The target is a penicillin binding protein transpeptidase domain-containing protein from Leptospira: MLRNTFIFLHILFLISCSSGAGTESTGMRTSEISGSDKKVCILLADLEDGILFKAGSNFCRETSPVMYAFQPVLALAALETGTWKDPQGSYPWDKTKYPYIRWQKDQNLRSSLDHSVVWYFQKIWNDTGALKLKTWLSKVGLPTDLPSDPNRVFWMDGGYVWTPEEFFSFLWKFFSKDLEIRPKNRSAVLEGLSRNPGEIRNPSGIHFIRGSWGNAKEFYSDSGTGYGAGRSVSWYWFLWKKERKTFLFLSKVESASETLPPLEAAEFGTNYLRENGLWEKYFSD

The starting design is a 63-residue minibinder: MKLSEKDKKFLRKRFENAKTSDDPSWGYSIAVIRAGGKSYIIYFNKNDPEFLKFTEEFLKKLD

Predicted structure:
């Protein structure tokens, strides 16, 4: 009886809060995630029909460290604030030794997004400054509570947080062209996020999420797992487009007790779609 | 640098997982921790003896 009351209240809340993350579809499903120490959020939407599936609703509304998932947002902010005037401008590698060979070369926007090159984004952060960044984040509906110290790698150290729903809403608006941003800046970031269907690019190389991806014509994704503020947080999202169907997916997995592997959110999230019959429904040919 | 015991435990576990895993994505790692109001990026690469040695020496200095 108490479970039914909470489920009913939860559904009513979702219906009343349709504006930020897009409209919930009439056929939306929700699911509970139980039996785990991990905090999980799964979101799937058709950008024309609304949110199709949601799991871990409480955790979809809780803040989590943004980690690698912030770097595309920081790239867009730099372009929009005039920090980075040449979308293909290079930062020279200063010969600092890194564990990733792909970080040990000159970088531009595309290569830095392909390899999640933290030192490139540190340069952007230092050049943009906190005031310009906060102002722009507010304009695009993202949280503005971040440190101003340029020595903080604030997105990686747990110092900046968002909820999965806030980030999903941002991605939705970005892909729907509903953000107040310049079209050429949107295109530049998209080029850095374009992938083959199911492909993940990260610091260690190129990976694939196994499965049928239905011969998508456009695919964008980003994936990363970070450690900061005493927890491990894994983010994965993709945009999948074929003909008139455009799907947006987000997965977040977080643990305060376990170190999460690099592909955790991607593997957990896509497996969760399969276990709930959603993969076969939307992505198989 | 003075780290909390929770951070030390998590760093040791993270690097041990990376060191012993057969998954290639675990062979490369960073962790970003905050201590003394600064951010520190800790690098690991099990396929580079210099980084592996540096990381192991760093972890010994934690206690």
């Amino acid at each position: 009886m108490l479970r039914n009351t909470f489920i009913f209240l939860h559904i009513l809340f979702l219906i009343s809060c349709s504006s930020g993350a897009g409209t919930e579809s009439t056929g939306m499903r929700t699911s509970e995630i139980s039996g785990s120490d991990k905090k999980v959020c799964i979101l799937l939407a058709d950008l024309e029909d609304g949110i199709l599936f949601k799991a871990g609703s409480n955790f979809c509304r809780e803040t989590s460290p943004v980690m690698y998932a912030f770097q595309p947002v920081l790239a867009l902010a730099a372009l929009e604030t005039g920090t980075w005037k040449d979308p293909q401008g290079s930062y020279p590698w200063d010969k600092t030794k890194y564990p990733y060979i792909r970080w040990q070369k000159d970088q531009n926007l595309r290569s830095s997004l392909d390899h999640s090159v933290v030192w490139y984004f540190q340069k952007i952060w230092n050049d943009t400054g906190a005031l310009k960044l906060k102002t722009w984040l507010s304009k695009v509906g993202l949280p503005t509570d971040l440190p101003s110290d340029p020595n903080r790698v604030f997105w990686m150290d747990g110092g900046y947080v968002w909820t999965p729903e806030e980030f999903f809403s941002f991605l939705w608006k970005f892909f729907s062209k509903d953000l107040e941003i310049r079209p050429k800046n949107r295109s530049a970031v998209l080029e850095g996020l374009s992938r083959n269907p199911g492909e993940i690019r990260n610091p260690s190389g190129i990976h694939f999420i196994r499965g049928s991806w239905g011969n998508a014509k456009e695919f964008y994704s980003d994936s990363g797992t970070g450690y900061g503020a005493g927890r491990s947080v894994s983010w994965y999202w993709f945009l999948w487009k074929k003909e008139r169907k455009t799907f947006l997916f987000l997965s977040k997995v977080e643990s305060a007790s376990e170190t999460l592997p690099p592909l955790e959110a991607a593997e957990f999230g896509t497996n969760y779609l399969r276990e709930n019959g959603l993969w076969e429904k939307y992505f198989s040919d | 640098m003075k780290l909390s015991e929770k951070d030390k435990k998590f760093l040791r576990k993270r690097f041990e997982n990376a060191k012993t895993s057969d998954d290639p994505s675990w062979g490369y790692s960073i962790a970003v921790i905050r201590a003394g109001g600064k951010s520190y990026i800790i690098y690991f690469n099990k396929n580079d003896p210099e980084f592996l040695k540096f990381t192991e020496e760093f972890l010994k200095k934690l206690d």

The binder's first strand runs alongside target Tyr227. Its first helix and the following loop meet the target loop around Thr259, while its second strand and second helix face target Lys97 to Trp103. All structures and binding outcomes here are predictions from modelled complexes, not measurements. Each round alters the baseline, the best design so far.

Problem: Binder Phe51, in the second helix, rests against target Lys97, Tyr98 and Pro99. Is changing phenylalanine 51 to glutamate favourable or unfavourable for binding?

Solution: Unfavourable, by prediction, so the baseline stays. The variant has no reliable placement on the target. A charged carboxylate is probably a poor substitute for a ring against tyrosine and proline.

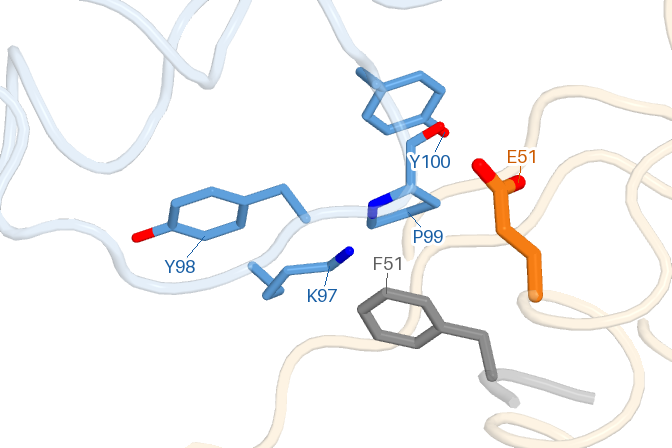
Phenylalanine 51 to glutamate, with the old side chain gray, the new one orange, and target Lys97, Tyr98, Pro99 and Tyr100 blue. Only one of the repeated predictions is pictured each time, with dashes for its possible hydrogen bonds; the text follows the consensus of the predictions, so the two can differ.

Problem: Binder Asp7 hydrogen bonds to target Tyr227. Binder Val32 pairs backbones with that tyrosine and touches target Met156 and Asp157. Is changing aspartate 7 to leucine and valine 32 to isoleucine bad news for binding?

Solution: Yes, predicted binding suffers, and neither change is kept. The binder's position becomes uncertain. A lost hydrogen bond or extra bulk on the strand could be responsible.

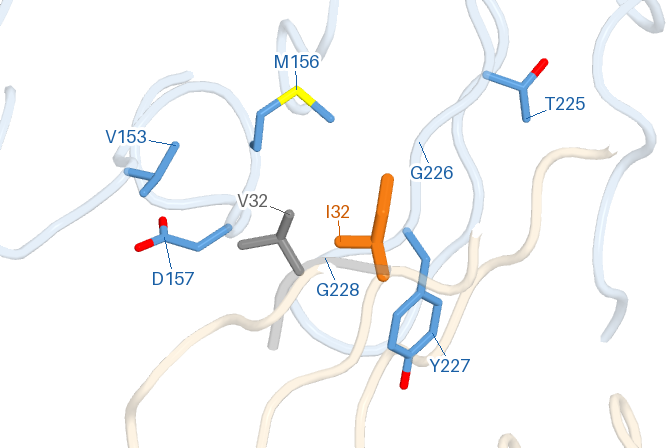
Valine 32 to isoleucine, laid onto the earlier design's pose, near target Met156, Asp157 and Tyr227.

Problem: Binder Ile30, on the first strand, lies against target Tyr68 and Tyr100. Would changing isoleucine 30 to valine disrupt binding?

Solution: Yes, modelled binding is disrupted, so isoleucine stays. No dependable bound arrangement emerges. Valine is one carbon smaller and may fall short of the tyrosines.

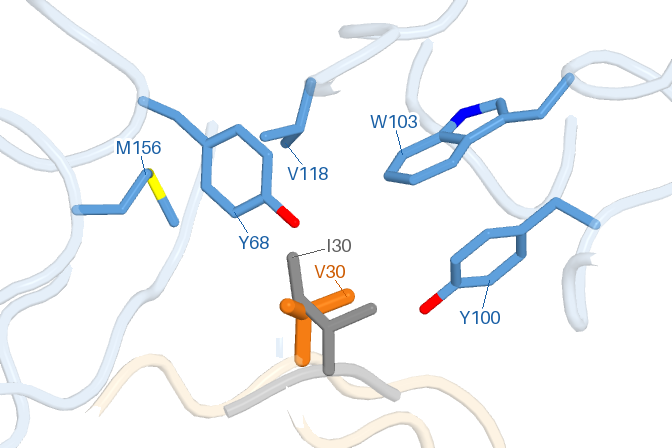
Isoleucine 30 to valine, among target Tyr68, Tyr100 and Trp103.

Problem: Binder Val32 sits against target Met156 and Asp157, its backbone bonded to target Tyr227. Is binding preserved on changing valine 32 to histidine?

Solution: No, it is predicted to fall, and the change is dropped. The complex cannot be modelled with confidence. A larger, polar ring probably fits this strand position less well than compact valine.

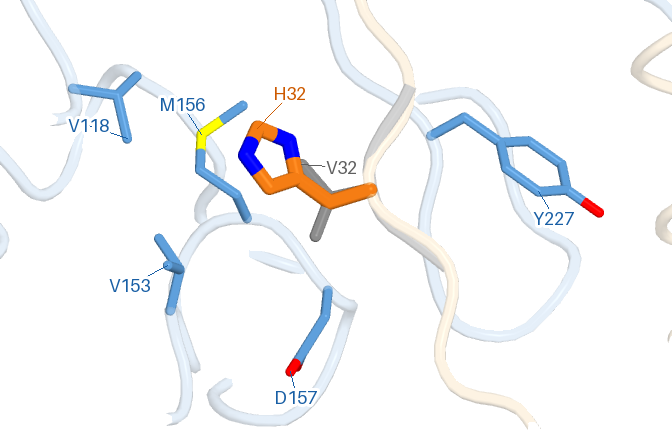
Valine 32 to histidine, beside target Met156, Asp157 and Tyr227.

Problem: Binder Ser29, on the first strand, hydrogen bonds through its backbone to target Tyr100. What is the expected outcome of changing serine 29 to alanine?

Solution: Likely comparable to the baseline, which stands. The bond survives, as it needs no serine hydroxyl. Binder Asp7 gains packing against target Tyr227, and binder Phe10 against target Ala256 and Ser257, without evident benefit.

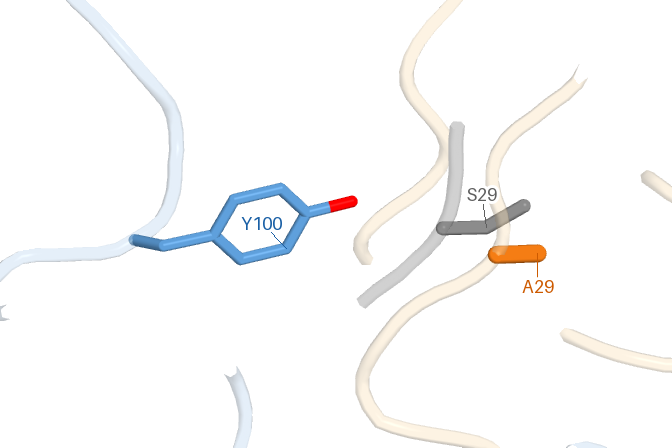
Serine 29 to alanine, next to target Tyr100.

Problem: Binder Arg34 lies against target Arg152, a like charge, while binder Phe44 has no steady target contact. Is changing arginine 34 to lysine and phenylalanine 44 to tryptophan favourable or unfavourable?

Solution: Unfavourable in the prediction, and both are discarded. No trustworthy pose is found. Lysine may preserve the repulsion and tryptophan may crowd the second strand, but their effects cannot be separated.

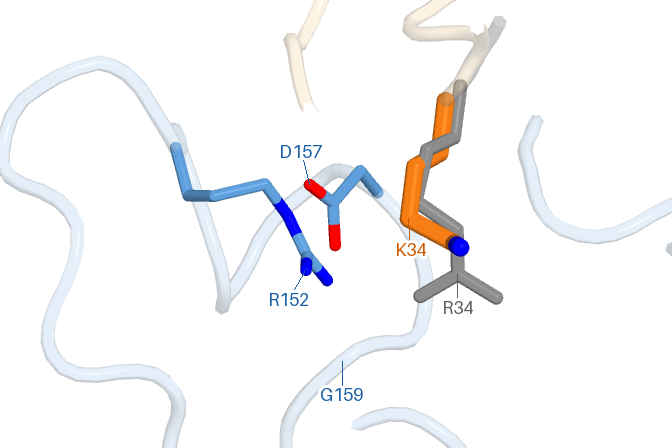
Arginine 34 to lysine, near target Arg152, Asp157 and Gly159.

Problem: Binder Arg14, in the first helix, touches target Thr259, and binder Phe51 covers target Lys97, Tyr98 and Pro99. Is changing arginine 14 to asparagine and phenylalanine 51 to methionine bad news?

Solution: No, the predicted news is neutral, and the baseline holds. Asn14 still reaches Thr259, Met51 keeps only Pro99, and binder Glu50 loses its salt bridge to target Lys97. Given the earlier glutamate result, nonpolar contact with the proline may be what counts at position 51.

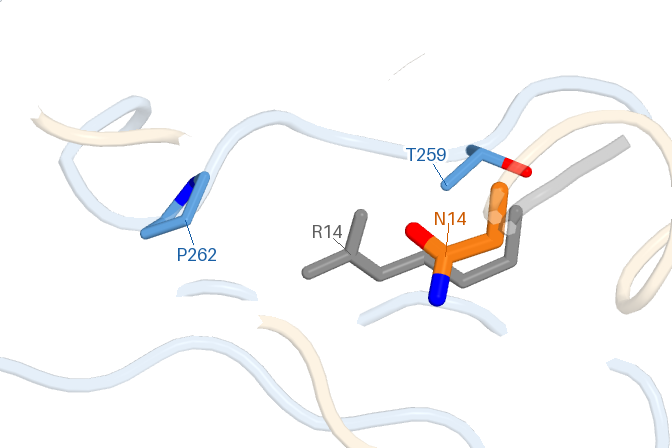
Arginine 14 to asparagine, with target Thr259 and Pro262.

Problem: Binder Arg34, on the first strand, holds its positive charge close to target Arg152. Would changing arginine 34 to tyrosine disrupt binding?

Solution: No, it enhances predicted binding and joins the baseline. Tyr34 lies against target Arg152 and Asp157, probably replacing repulsion with a neutral ring that suits arginine's flat end. Binder Asp7 and Phe10 gain contacts too, but the same gains accompany the neutral change at Ser29.

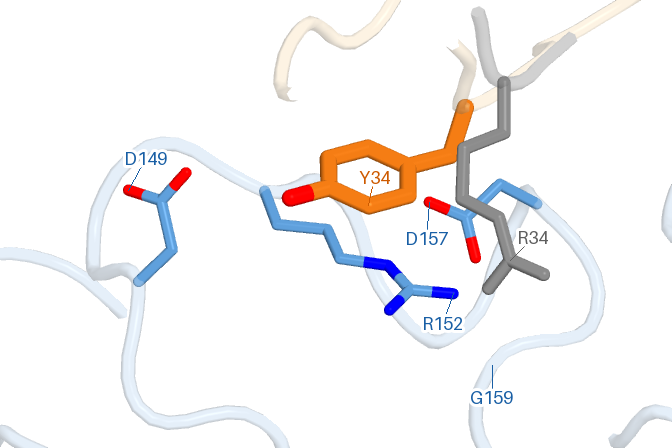
Arginine 34 to tyrosine, among target Asp149, Arg152 and Asp157.

Problem: Binder Lys13 grazes target Ser257, Glu258 and Thr259, while binder Tyr43, on the second strand, nestles against target Tyr98, Pro99 and Trp103. Is binding preserved on changing lysine 13 to aspartate and tyrosine 43 to isoleucine?

Solution: No, computed binding is reduced, so neither is adopted. Ile43 retains only Pro99, Asp13 just brushes Thr259, and binder Phe10 leaves target Ala256 to Glu258. Lost aromatic packing could explain this, as could a negative charge near Glu258.

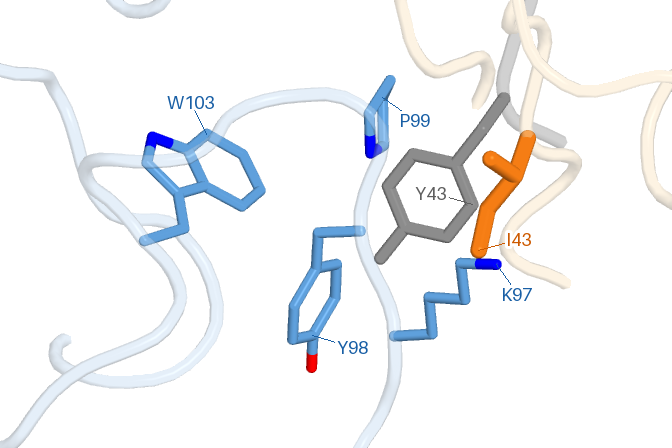
Tyrosine 43 to isoleucine, facing target Tyr98, Pro99 and Trp103.

Problem: Binder Val32 still touches target Met156 and Asp157. What is the expected outcome of changing valine 32 to methionine?

Solution: Likely impaired relative to the baseline, so valine remains. The model cannot settle on a pose. Methionine, like isoleucine and histidine, is larger than valine, which suggests limited room.

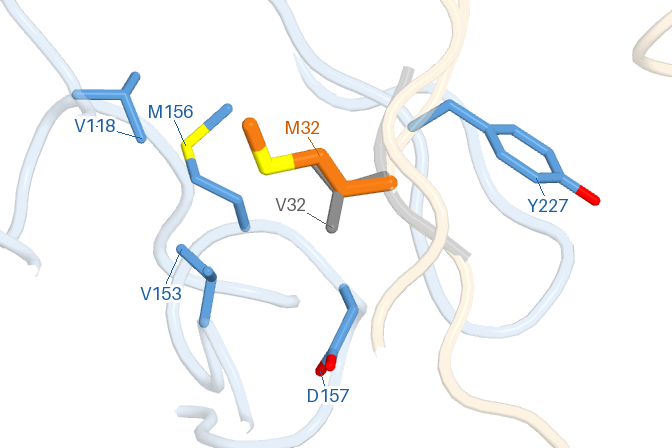
Valine 32 to methionine, near target Val153, Met156 and Asp157.

Problem: Binder Arg14 touches target Thr259, and binder Ser39, on the second strand, touches target Val153 and hydrogen bonds to its backbone. Is changing arginine 14 to isoleucine and serine 39 to threonine favourable or unfavourable?

Solution: Strongly favourable, by prediction, and both enter the baseline. Ile14 contacts target Tyr227 as well as Thr259, Thr39 bonds instead to the backbone of target Asn151, and binder Tyr34 reaches target Asp149. Nonpolar cover for Tyr227 plausibly helps, though neither change is tested alone.

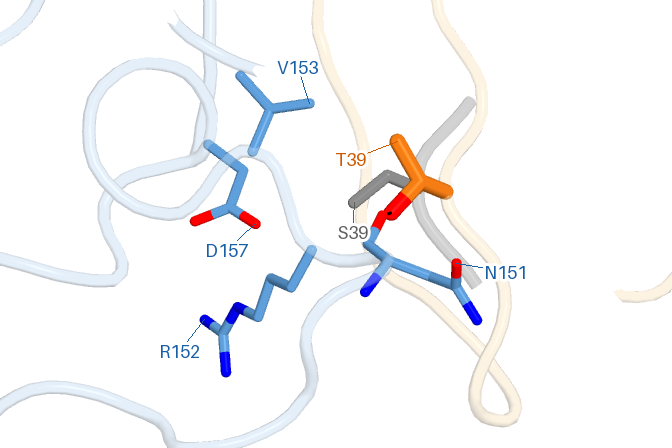
Serine 39 to threonine, beside target Asn151, Arg152 and Val153.

Problem: Binder Phe10, in the first helix, now lies across target Tyr227, Gly230 and Arg231. Is changing phenylalanine 10 to threonine bad news?

Solution: Yes, modelled binding suffers, and phenylalanine stays. Thr10 touches only Tyr227, apparently too small to span the patch. Binder Lys13 also loses its bond to target Ser257, and binder Tyr34 its contact with target Asp149.

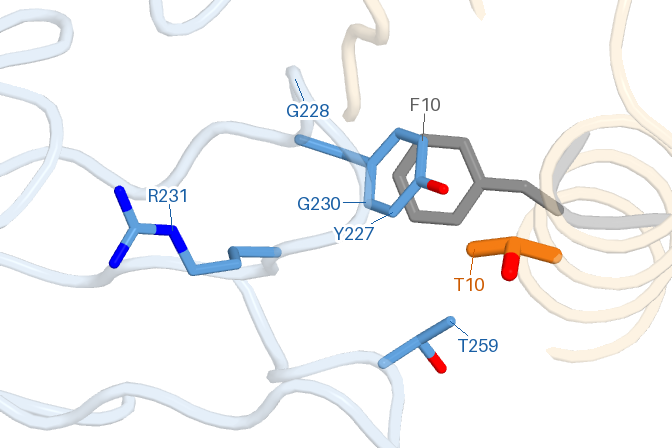
Phenylalanine 10 to threonine, against target Tyr227, Gly230 and Arg231.

Problem: Binder Tyr43 contacts target Tyr98, Pro99, Tyr100 and Trp103. Would changing tyrosine 43 to proline disrupt binding?

Solution: Yes, predicted binding is severely disrupted, and the baseline stands. Pro43 keeps only Pro99, and the binder shifts. Its Ile30 now meets target Pro99, but its Asn45 loses a hydrogen bond there and its Tyr28 leaves target Pro262. Besides removing the aromatic ring, proline probably distorts the strand.

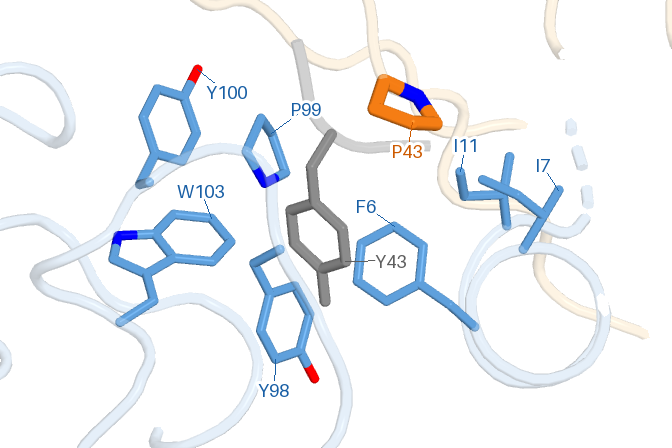
Tyrosine 43 to proline, with target Tyr98, Pro99, Tyr100 and Trp103.

Problem: Binder Ile30 now rests against target Tyr100 and Trp103. Is binding preserved on changing isoleucine 30 to tyrosine?

Solution: No, it is predicted to drop sharply, so the change is rejected. Tyr30 keeps Trp103 and reaches target Val118 and Met156 but loses Tyr100, while binder Tyr34 parts from target Asp149. The rigid ring may be too bulky here, though the contacts alone do not explain so large a drop.

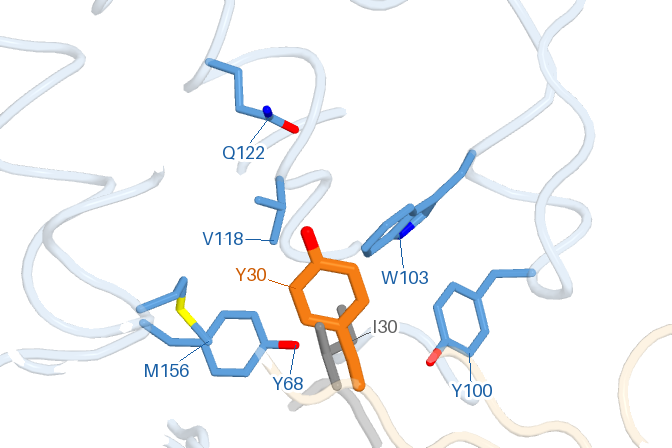
Isoleucine 30 to tyrosine, among target Tyr100, Trp103, Val118 and Met156.

Problem: Binder Lys13, in the first helix, hydrogen bonds to the backbone of target Ser257. What is the expected outcome of changing lysine 13 to asparagine?

Solution: Likely comparable to the baseline, which is retained. Asn13 only skims target Thr259, binder Asn17 loses its bond to that threonine, and binder Tyr34 loses target Asp149. These contacts seem to contribute little.

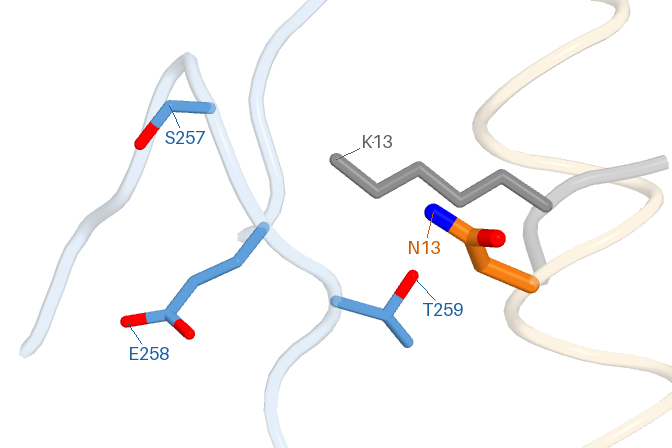
Lysine 13 to asparagine, near target Ser257, Glu258 and Thr259.

Problem: Binder Ile14 touches target Tyr227 and Thr259, and binder Ile30 touches target Tyr100 and Trp103. Is changing isoleucine 14 to phenylalanine and isoleucine 30 to glutamine favourable or unfavourable?

Solution: Favourable in the model, and both are carried forward. Phe14 touches just Tyr227, Gln30 trades the old packing for a hydrogen bond to target Tyr68, and binder Asp23 meets target Pro261. Glutamine may offer reach that valine lacks without tyrosine's bulk, but ring contact at position 14 could equally supply the gain.

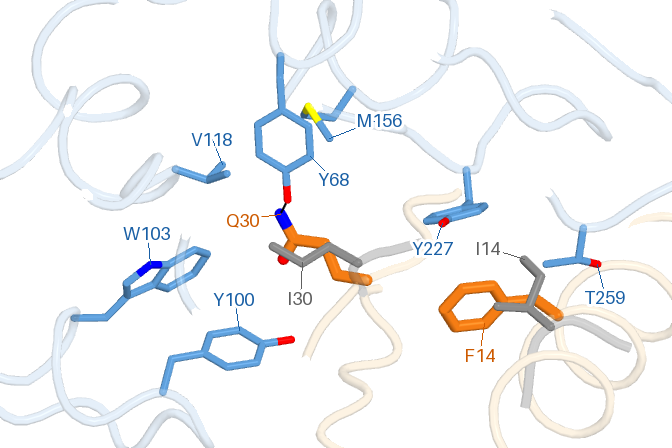
Isoleucine 30 to glutamine and isoleucine 14 to phenylalanine, with target Tyr68, Tyr100, Trp103, Tyr227 and Thr259.

Problem: Binder Asn17, in the first helix, touches and hydrogen bonds to target Thr259. Is changing asparagine 17 to glutamine bad news?

Solution: No, it is predicted to be neutral, and the baseline keeps asparagine. Gln17 adds a bond to the backbone of Thr259 and binder Phe14 reaches that residue, while binder Ala31 loses target Tyr227. The gains and the loss may offset each other.

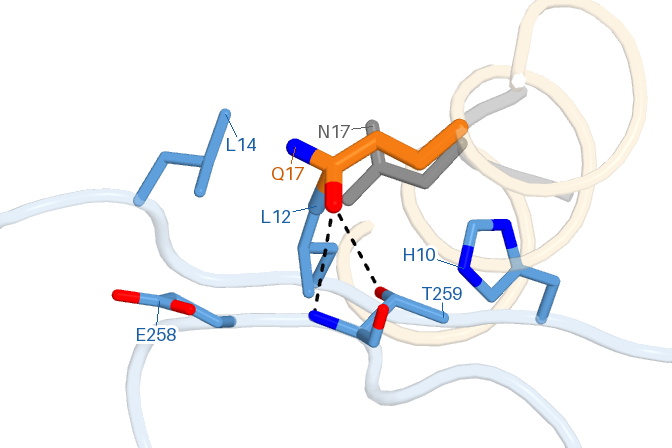
Asparagine 17 to glutamine, beside target Glu258 and Thr259.

The best design overall, predicted to bind far better than the start, carries arginine 14 to phenylalanine, isoleucine 30 to glutamine, arginine 34 to tyrosine and serine 39 to threonine: MKLSEKDKKFLRKFFENAKTSDDPSWGYSQAVIYAGGKTYIIYFNKNDPEFLKFTEEFLKKLD

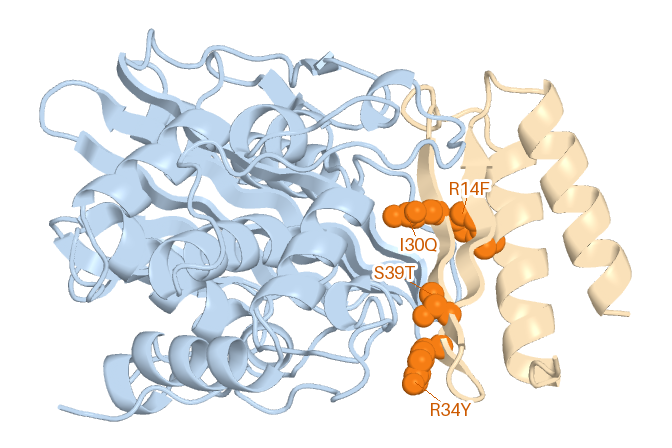
The whole final complex, with the target pale blue, the binder pale orange, and side chains that differ from the start as orange spheres.

The predictions favour a binder that pairs its first strand with target Tyr227 and surrounds that ring with nonpolar side chains. Binder Phe10 does better than threonine, and isoleucine or phenylalanine at binder position 14 appears in improved designs, always with a partner change. Binder Trp26 and Tyr28 also make broad contacts, both including target Pro262, but go untested.

Along the binder's first strand, the predictions prefer compact valine at 32 and uncharged tyrosine at 34, opposite target Arg152. Binder position 30 accepts isoleucine, or glutamine bonded to target Tyr68. Against the target loop around Pro99, they favour aromatic Tyr43 and a nonpolar residue at 51 on the binder. Binder positions 13, 17 and 29 tolerate the mild changes tried singly, and binder Thr39 has no steady contact in the final model, so its role is uncertain.

On the binder, the predictions argue against extra bulk at 32, valine or tyrosine at 30, positive charge at 34, glutamate at 51, and losing the ring at 10 or 43, above all by putting proline at 43.